# Designing a minibinder against a bacterial GntR family transcriptional regulator

The target is a bacterial GntR family transcriptional regulator.

Target sequence: MSWEIKGDRPVYAQLVEIIGQKIIKNEFPPDSKLPSVRDLAAMAEVNPNTMQKALVELETEGLISSVRTTGKYVTNDVDLIENYKRKLAVKELGAFVRKMKDLGFQVEEIKQLVDKEINDGNSFRN

Starting binder sequence: NNMGPKAKKYFIKLYEKGKADDKELRKFLDNIAEEEGFTEKQKEYLKEFAFELAEELGMSLNEFAILLYENFDNIMDDFYFYAYKEEKKEEQ

Structure prediction before any mutation:
């Protein structure tokens, strides 16, 4: 198993996003023990020091916590995880809307394009 | 347990002896650092971290060596955080 790390951004920032998404998707469930720093680094094919930097950021945001000598755990605060998920969605939407406005799309046109894409995507999965 | 074979072998020697002094714990930590590929700075941090943790827990050095062996991955996670904090202090 490998994680998709791109060369155009700091590695630790990408690890924060990847691990955060795994928590949101329940791949790392609430209140579960995370793999060790060394195991996570091996999975991502990165230096353990880089992985530790990413984990500090996740702990600062409250998504994980450390239990001295026992390990690191995903928060049991499911509302916090849901709020983090919403923050990520708003960030993605904000970036999308800015790009569409830069291309010259009007607000109503953006709404129509989003609606069409959602409906076409559902049809395509059928 | 991700501990390397040299460190594991040395731990078994300590465990069978039933006690560990300062020099023996330092040797155990040196073997760990060597097999982890740590820099000299990281090796220094590991020793500082280990003795501080043993004191914090109120453990004899022998008790701590056993704890470290049994909980290697978890304690090494604590070490990576310790080293991160020490490096941030030096950046100031």
């Amino acid at each position: 198993m490998s994680w998709e790390i791109k060369g155009d951004r700091p590695v630790y920032a990408q690890l924060v996003e990847i691990i955060g998404q795994k928590i949101i998707k329940n791949e790392f469930p609430p209140d579960s023990k995370l793999p060790s720093v060394r195991d996570l680094a091996a999975m991502a094919e990165v230096n353990p020091n880089t992985m530790q930097k990413a984990l500090v950021e996740l702990e600062t945001e409250g998504l994980i916590s450390s239990v001295r000598t026992t390990g690191k755990y995903v928060t049991n605060d499911v509302d916090l995880i849901e709020n983090y998920k919403r923050k990520l969605a708003v960030k993605e939407l904000g970036a999308f809307v800015r790009k569409m406005k830069d291309l010259g799309f009007q607000v109503e046109e953006i709404k129509q394009l989003v609606d069409k894409e959602i409906n076409d995507g559902n049809s395509f999965r059928n | 347990n991700n501990m390397g074979p040299k460190a594991k072998k040395y731990f078994i020697k300590l465990y069978e002896k039933g006690k560990a002094d300062d020099k023996e714990l330092r040797k155990f930590l040196d073997n760990i650092a060597e097999e982890e590929g740590f820099t000299e700075k990281q090796k220094e941090y590991l020793k500082e971290f280990a003795f501080e943790l043993a004191e914090e827990l109120g453990m004899s050095l022998n008790e701590f060596a056993i704890l470290l062996y049994e909980n290697f991955d978890n304690i090494m996670d604590d070490f990576y955080f310790y080293a991160y904090k020490e490096e941030k202090k030096e950046e100031q």

Every structure and every effect on binding described here is a computational prediction, and none is a measurement.

## Polar and aromatic contacts of binder helices 2 and 5

The first step, E36K, reverses the charge of binder Glu36, a helix 2 residue that forms a salt bridge with target Arg38. If this mutation is introduced, the predicted verdict for binding is impairment. The variant cannot be placed reliably on the target, probably because an attraction to Arg38 has become a repulsion.

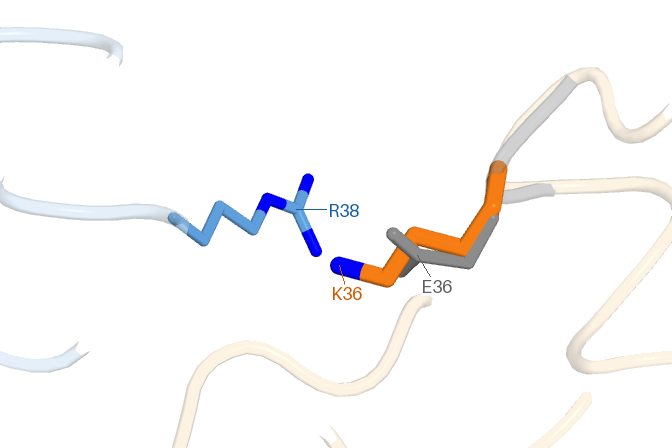
E36K is laid onto the parent's pose near target Arg38, with the old side chain in gray, the new one in orange and target residues in blue. Only one of the repeated predictions is pictured each time, with dashes for its possible hydrogen bonds; the text counts only contacts that most of the models share.

D73Q alters binder Asp73 in helix 5, which rests against target Ser36 and lies near the like charge of target Asp39. The predicted affinity conferred by D73Q trails that of the parent sequence, and the binding arrangement becomes uncertain. Removing a repulsion might seem helpful, but the aspartate evidently offers something that glutamine does not.

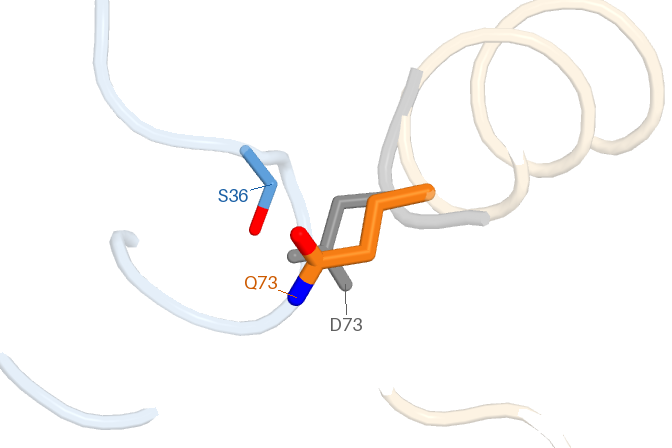
D73Q is shown beside target Ser36.

N74Q lengthens binder Asn74, which hydrogen-bonds to target Lys33 and to the backbone of Thr69 and Thr70, while packing against both threonines. The variant shows a predicted loss of affinity, and no dependable complex emerges. The amide is retained, so the extra methylene likely pushes it out of register with its partners.

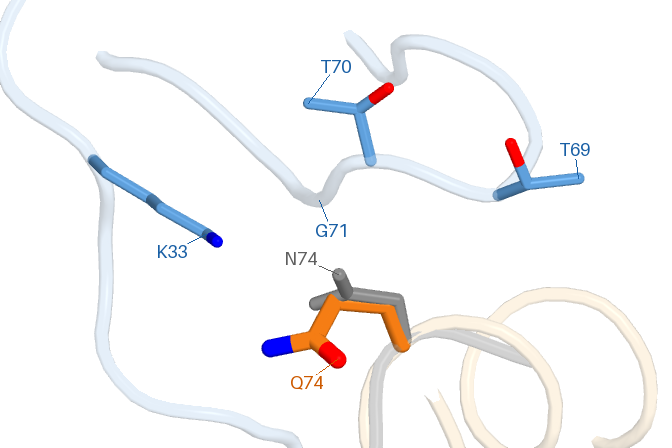
N74Q is shown with target Lys33, Thr69, Thr70 and Gly71.

Binder Tyr80, further along helix 5, lies against target Val37, Pro48 and Gln52. If Y80S is introduced, binding is expected to suffer. The model no longer settles on a position for the binder, presumably because serine is too small to cover the surface the ring occupies.

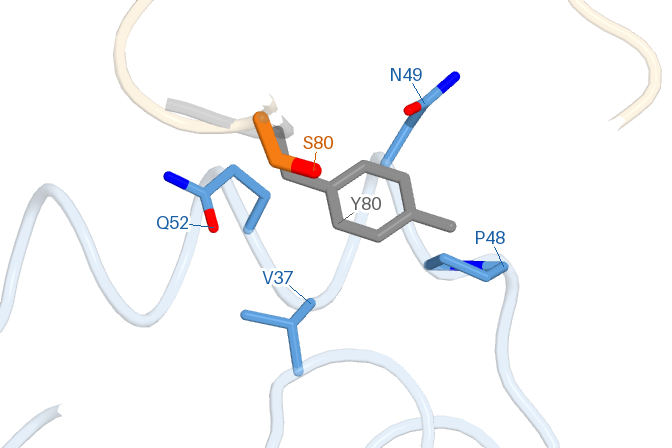
Y80S is shown with target Val37, Pro48, Asn49 and Gln52.

D78N neutralizes binder Asp78, which hydrogen-bonds to the backbone of target Thr69. The computed affinity falls below that of the parent sequence, and the docking becomes unreliable. Although the two side chains are similar in shape, a carboxylate is a stronger acceptor for a backbone NH, which may explain the preference.

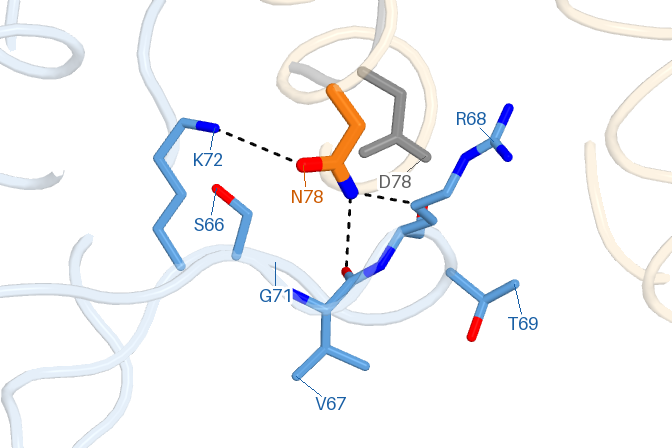
D78N is shown beside the target segment from Ser66 to Lys72.

## Around target Thr69

N71R changes binder Asn71, a loop residue that only grazes target Thr69. This step brings a predicted gain in affinity. Arg71 both hydrogen-bonds to Thr69 and packs against it, suggesting that the longer side chain spans a gap that asparagine leaves open. N71R is carried forward into the parent sequence.

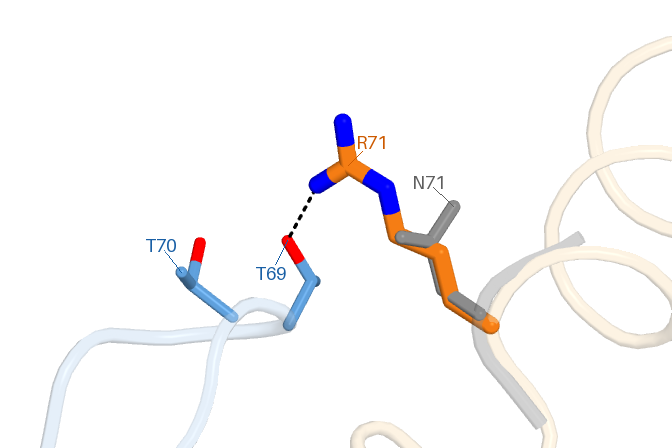
N71R is shown with target Thr69 and Thr70.

Binder Leu57, in helix 3, also makes only marginal contact with target Thr69. If L57T is introduced, the computed verdict is impairment. Thr57 keeps no consistent contact with the target, and new packing between binder Asp78 and target Arg68 does not compensate. A smaller, polar, β-branched residue may support the helix less well than leucine.

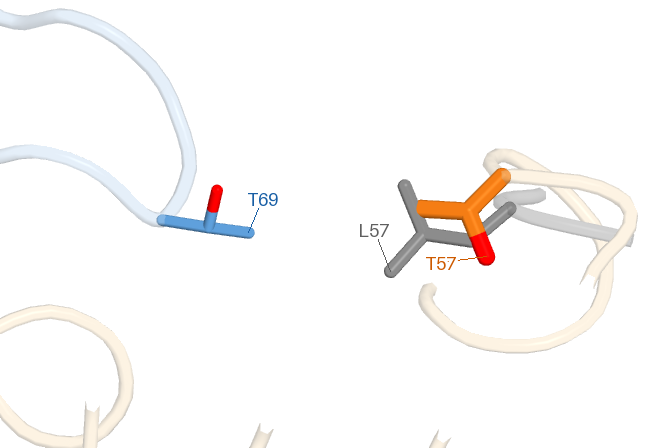
L57T is shown near target Thr69.

L53P replaces binder Leu53, which lies one helical turn earlier and packs against target Thr69. The predicted affinity conferred by L53P trails that of the parent sequence by a wide margin, with no credible bound arrangement. Proline lacks the backbone NH needed within a helix, so it probably distorts helix 3 as well as removing the leucine contact.

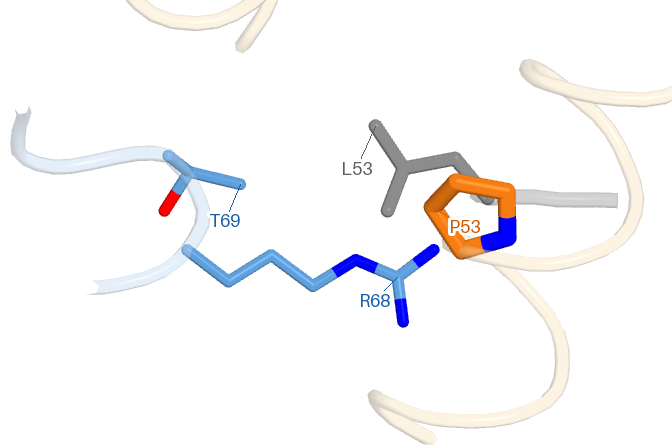
L53P is shown with target Arg68 and Thr69.

## The target-facing side of binder helix 5

D73G removes the side chain of binder Asp73, which still sits close to the negative charge of target Asp39. The result is a large predicted loss of affinity, and the binder's placement is unresolved. Both substitutions here remove the like charge, yet both fare worse, which the contacts do not explain. Aspartate may stabilize the start of helix 5, with flexible glycine the more disruptive replacement.

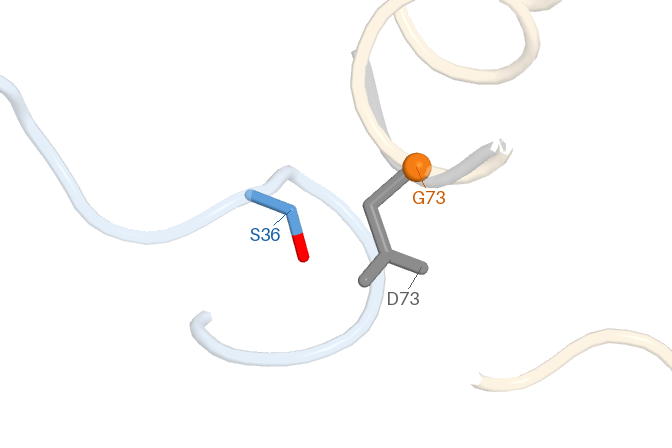
D73G is shown beside target Ser36.

Y80F takes the hydroxyl from binder Tyr80, whose side chain meets target Val37, Pro48 and Gln52. With this mutation, binding is predicted to weaken. Phe80 retains only the Gln52 contact, and binder Tyr84 loses its packing against target Lys53. The hydroxyl therefore seems to help fill the site or seat the ring, although no hydrogen bond is identified for it.

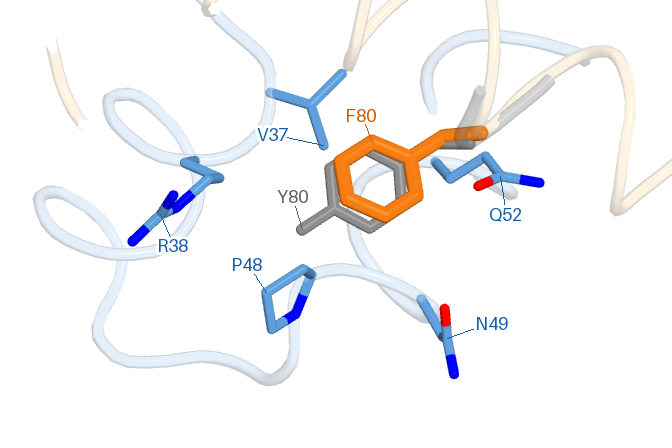
Y80F is shown with target Val37, Arg38, Pro48, Asn49 and Gln52.

F81R places a positive charge where binder Phe81 packs against target Val56. The modelled affinity conferred by F81R exceeds that of the parent sequence. Arg81 forms a salt bridge with target Glu59. Elsewhere, binder Asp78 gains packing against target Arg68, while binder Leu53 loses its contact with Thr69. Charged target residues lie within reach of position 81, so a long, charged side chain plausibly suits it better than a ring. F81R joins N71R in the parent sequence.

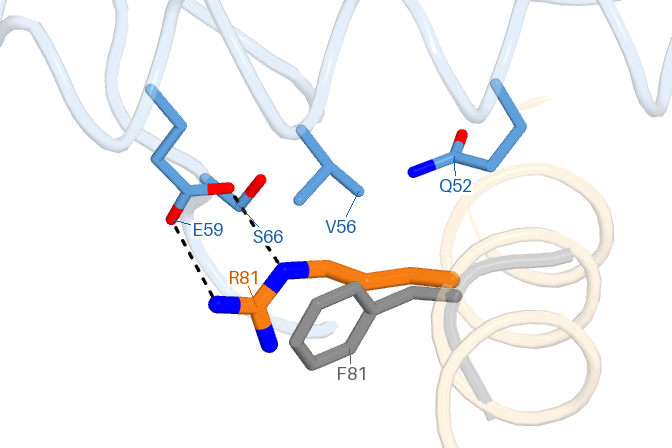
F81R is shown with target Gln52, Val56, Glu59 and Ser66.

Y80K puts a positive charge at the neighboring position, where binder Tyr80 covers target Val37, Pro48 and Gln52. This variant suffers a large predicted loss of affinity and yields no trustworthy complex. Lysine lacks the broad face of a ring, and its charge is likely costly to bury against valine and proline.

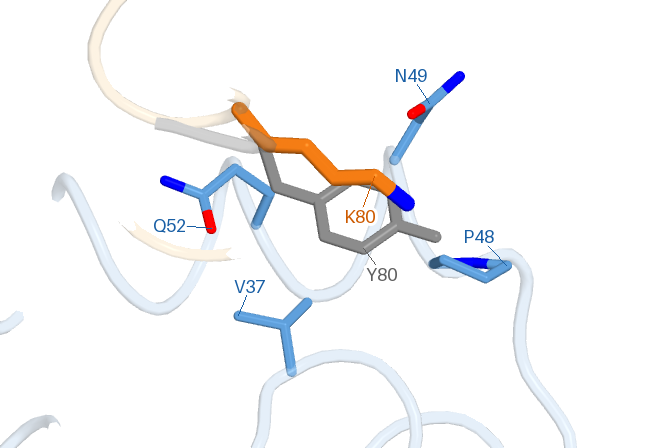
Y80K is shown with target Val37, Pro48, Asn49 and Gln52.

## Target Arg68 and the surface beneath helix 5

F49I changes binder Phe49, a helix 3 residue that just brushes target Arg68. If this mutation is introduced, the predicted verdict is improvement. Ile49 itself still makes little contact, but binder Glu52 gains a salt bridge with Arg68, and binder Leu53 now packs against both Arg68 and Thr69. Binder Asn2 gives up a hydrogen bond to target Asp39. The benefit appears indirect, with the smaller side chain perhaps letting helix 3 settle against the target loop. F49I is kept alongside N71R and F81R.

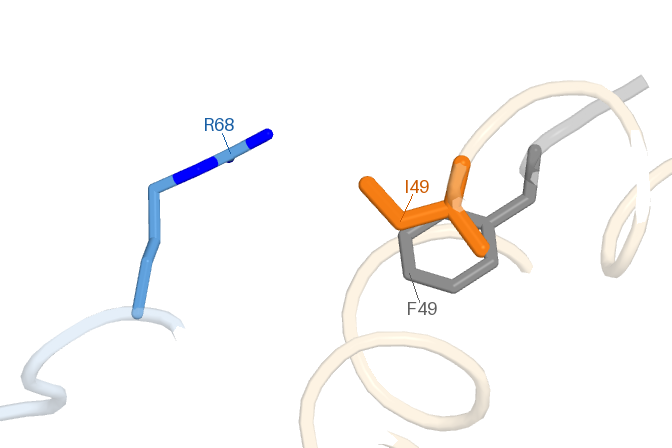
F49I is shown beside target Arg68.

Y80D substitutes a short acid for binder Tyr80 and its contacts with target Val37, Pro48 and Gln52. The expected affinity falls far below that of the parent sequence, and the model finds no convincing way to dock the variant. Serine and phenylalanine both fall short here, but the charged residues fare much worse, consistent with a largely nonpolar patch that disfavors either charge.

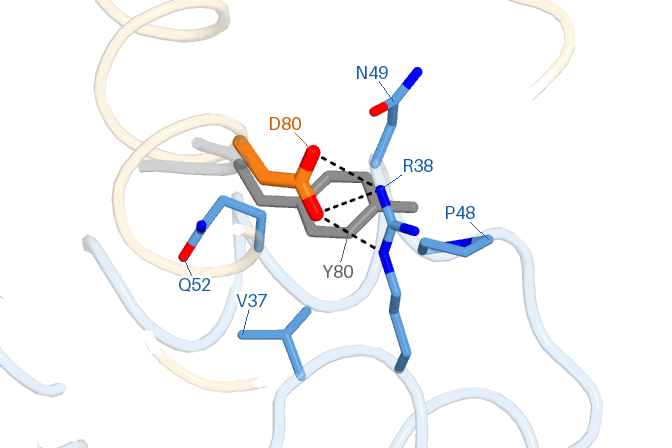
Y80D is shown with target Val37, Arg38, Pro48, Asn49 and Gln52.

R81E reverses the charge of binder Arg81, which now pairs with target Glu59 and packs against Ser66. The prediction is approximate parity in affinity. Glu81 lies near the like charge of Glu59 but forms its own salt bridge with target Lys72, while binder Asn74 loses its hydrogen bond to the Thr69 backbone. Either charge can apparently find a partner from this position. With no clear advantage to the mutation, the parent sequence keeps Arg81.

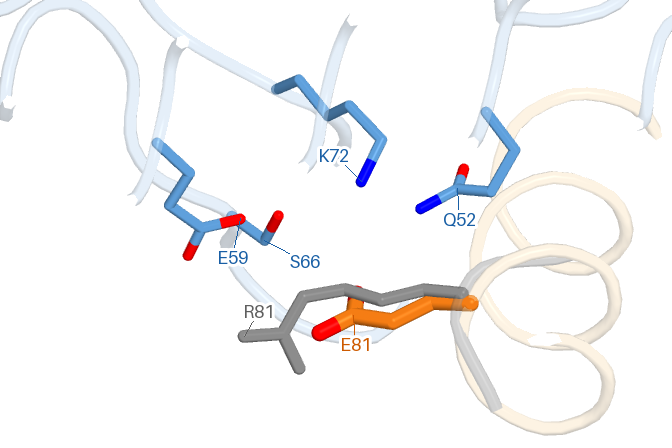
R81E is shown with target Gln52, Glu59, Ser66 and Lys72.

D77E extends binder Asp77, which packs against target Ser36 and Val37 and hydrogen-bonds to the Val37 backbone. If D77E is introduced, severe impairment of binding is predicted, and the complex becomes poorly defined. The charge is unchanged, so length is the likely cause. As at position 74, a side chain that meets the target backbone seems to have little room for an extra methylene.

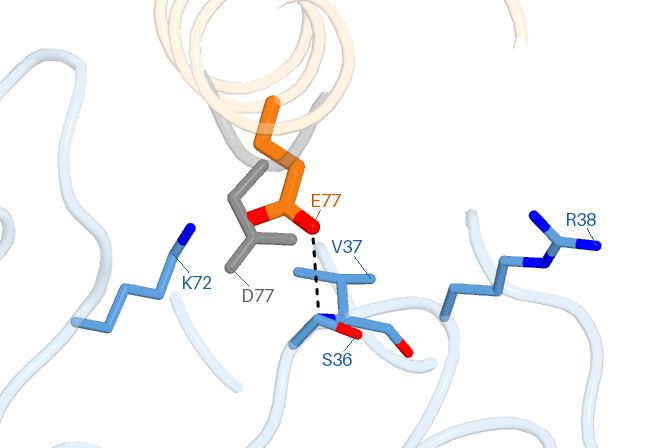
D77E is shown with target Ser36, Val37, Arg38 and Lys72.

## The resulting complex

The best design carries F49I, N71R and F81R. Its predicted binding is far better than that of the starting design, and its interface is modelled with confidence.

Final binder sequence: NNMGPKAKKYFIKLYEKGKADDKELRKFLDNIAEEEGFTEKQKEYLKEIAFELAEELGMSLNEFAILLYERFDNIMDDFYRYAYKEEKKEEQ

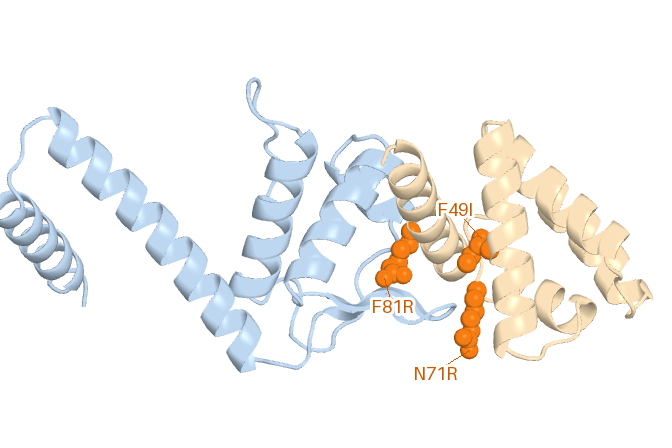
The whole final complex is shown with the target in pale blue, the binder in pale orange and the side chains that differ from the start as orange spheres.

## What the target asks of a binder

The predictions favor short polar side chains along binder helix 5 that meet the target backbone: Asn74 at Thr69 and Thr70, Asp77 at Val37, and Asp78 at Thr69. They also favor aspartate at binder position 73, despite the nearby target Asp39. Position 80 is best served by tyrosine against target Val37, Pro48 and Gln52, with binder Tyr84 covering target Lys53 and Val56.

Around this core, the predictions favor acids facing the target's arginines, with binder Glu36 at Arg38, and Glu52 and Glu56 at Arg68. Binder Arg71 reaches target Thr69, and helix 3 does best with Ile49, Leu53 and Leu57. Position 81 accepts either arginine, paired with target Glu59, or glutamate, paired with target Lys72.

The changes to avoid, on these predictions, are lengthening binder residue 74 or 77, neutralizing residue 73 or 78, and placing a positive charge at 36. Small or charged side chains at 80 are also disfavored, as are proline at 53 and glycine at 73, which risk disrupting the helices that hold the contacts in place.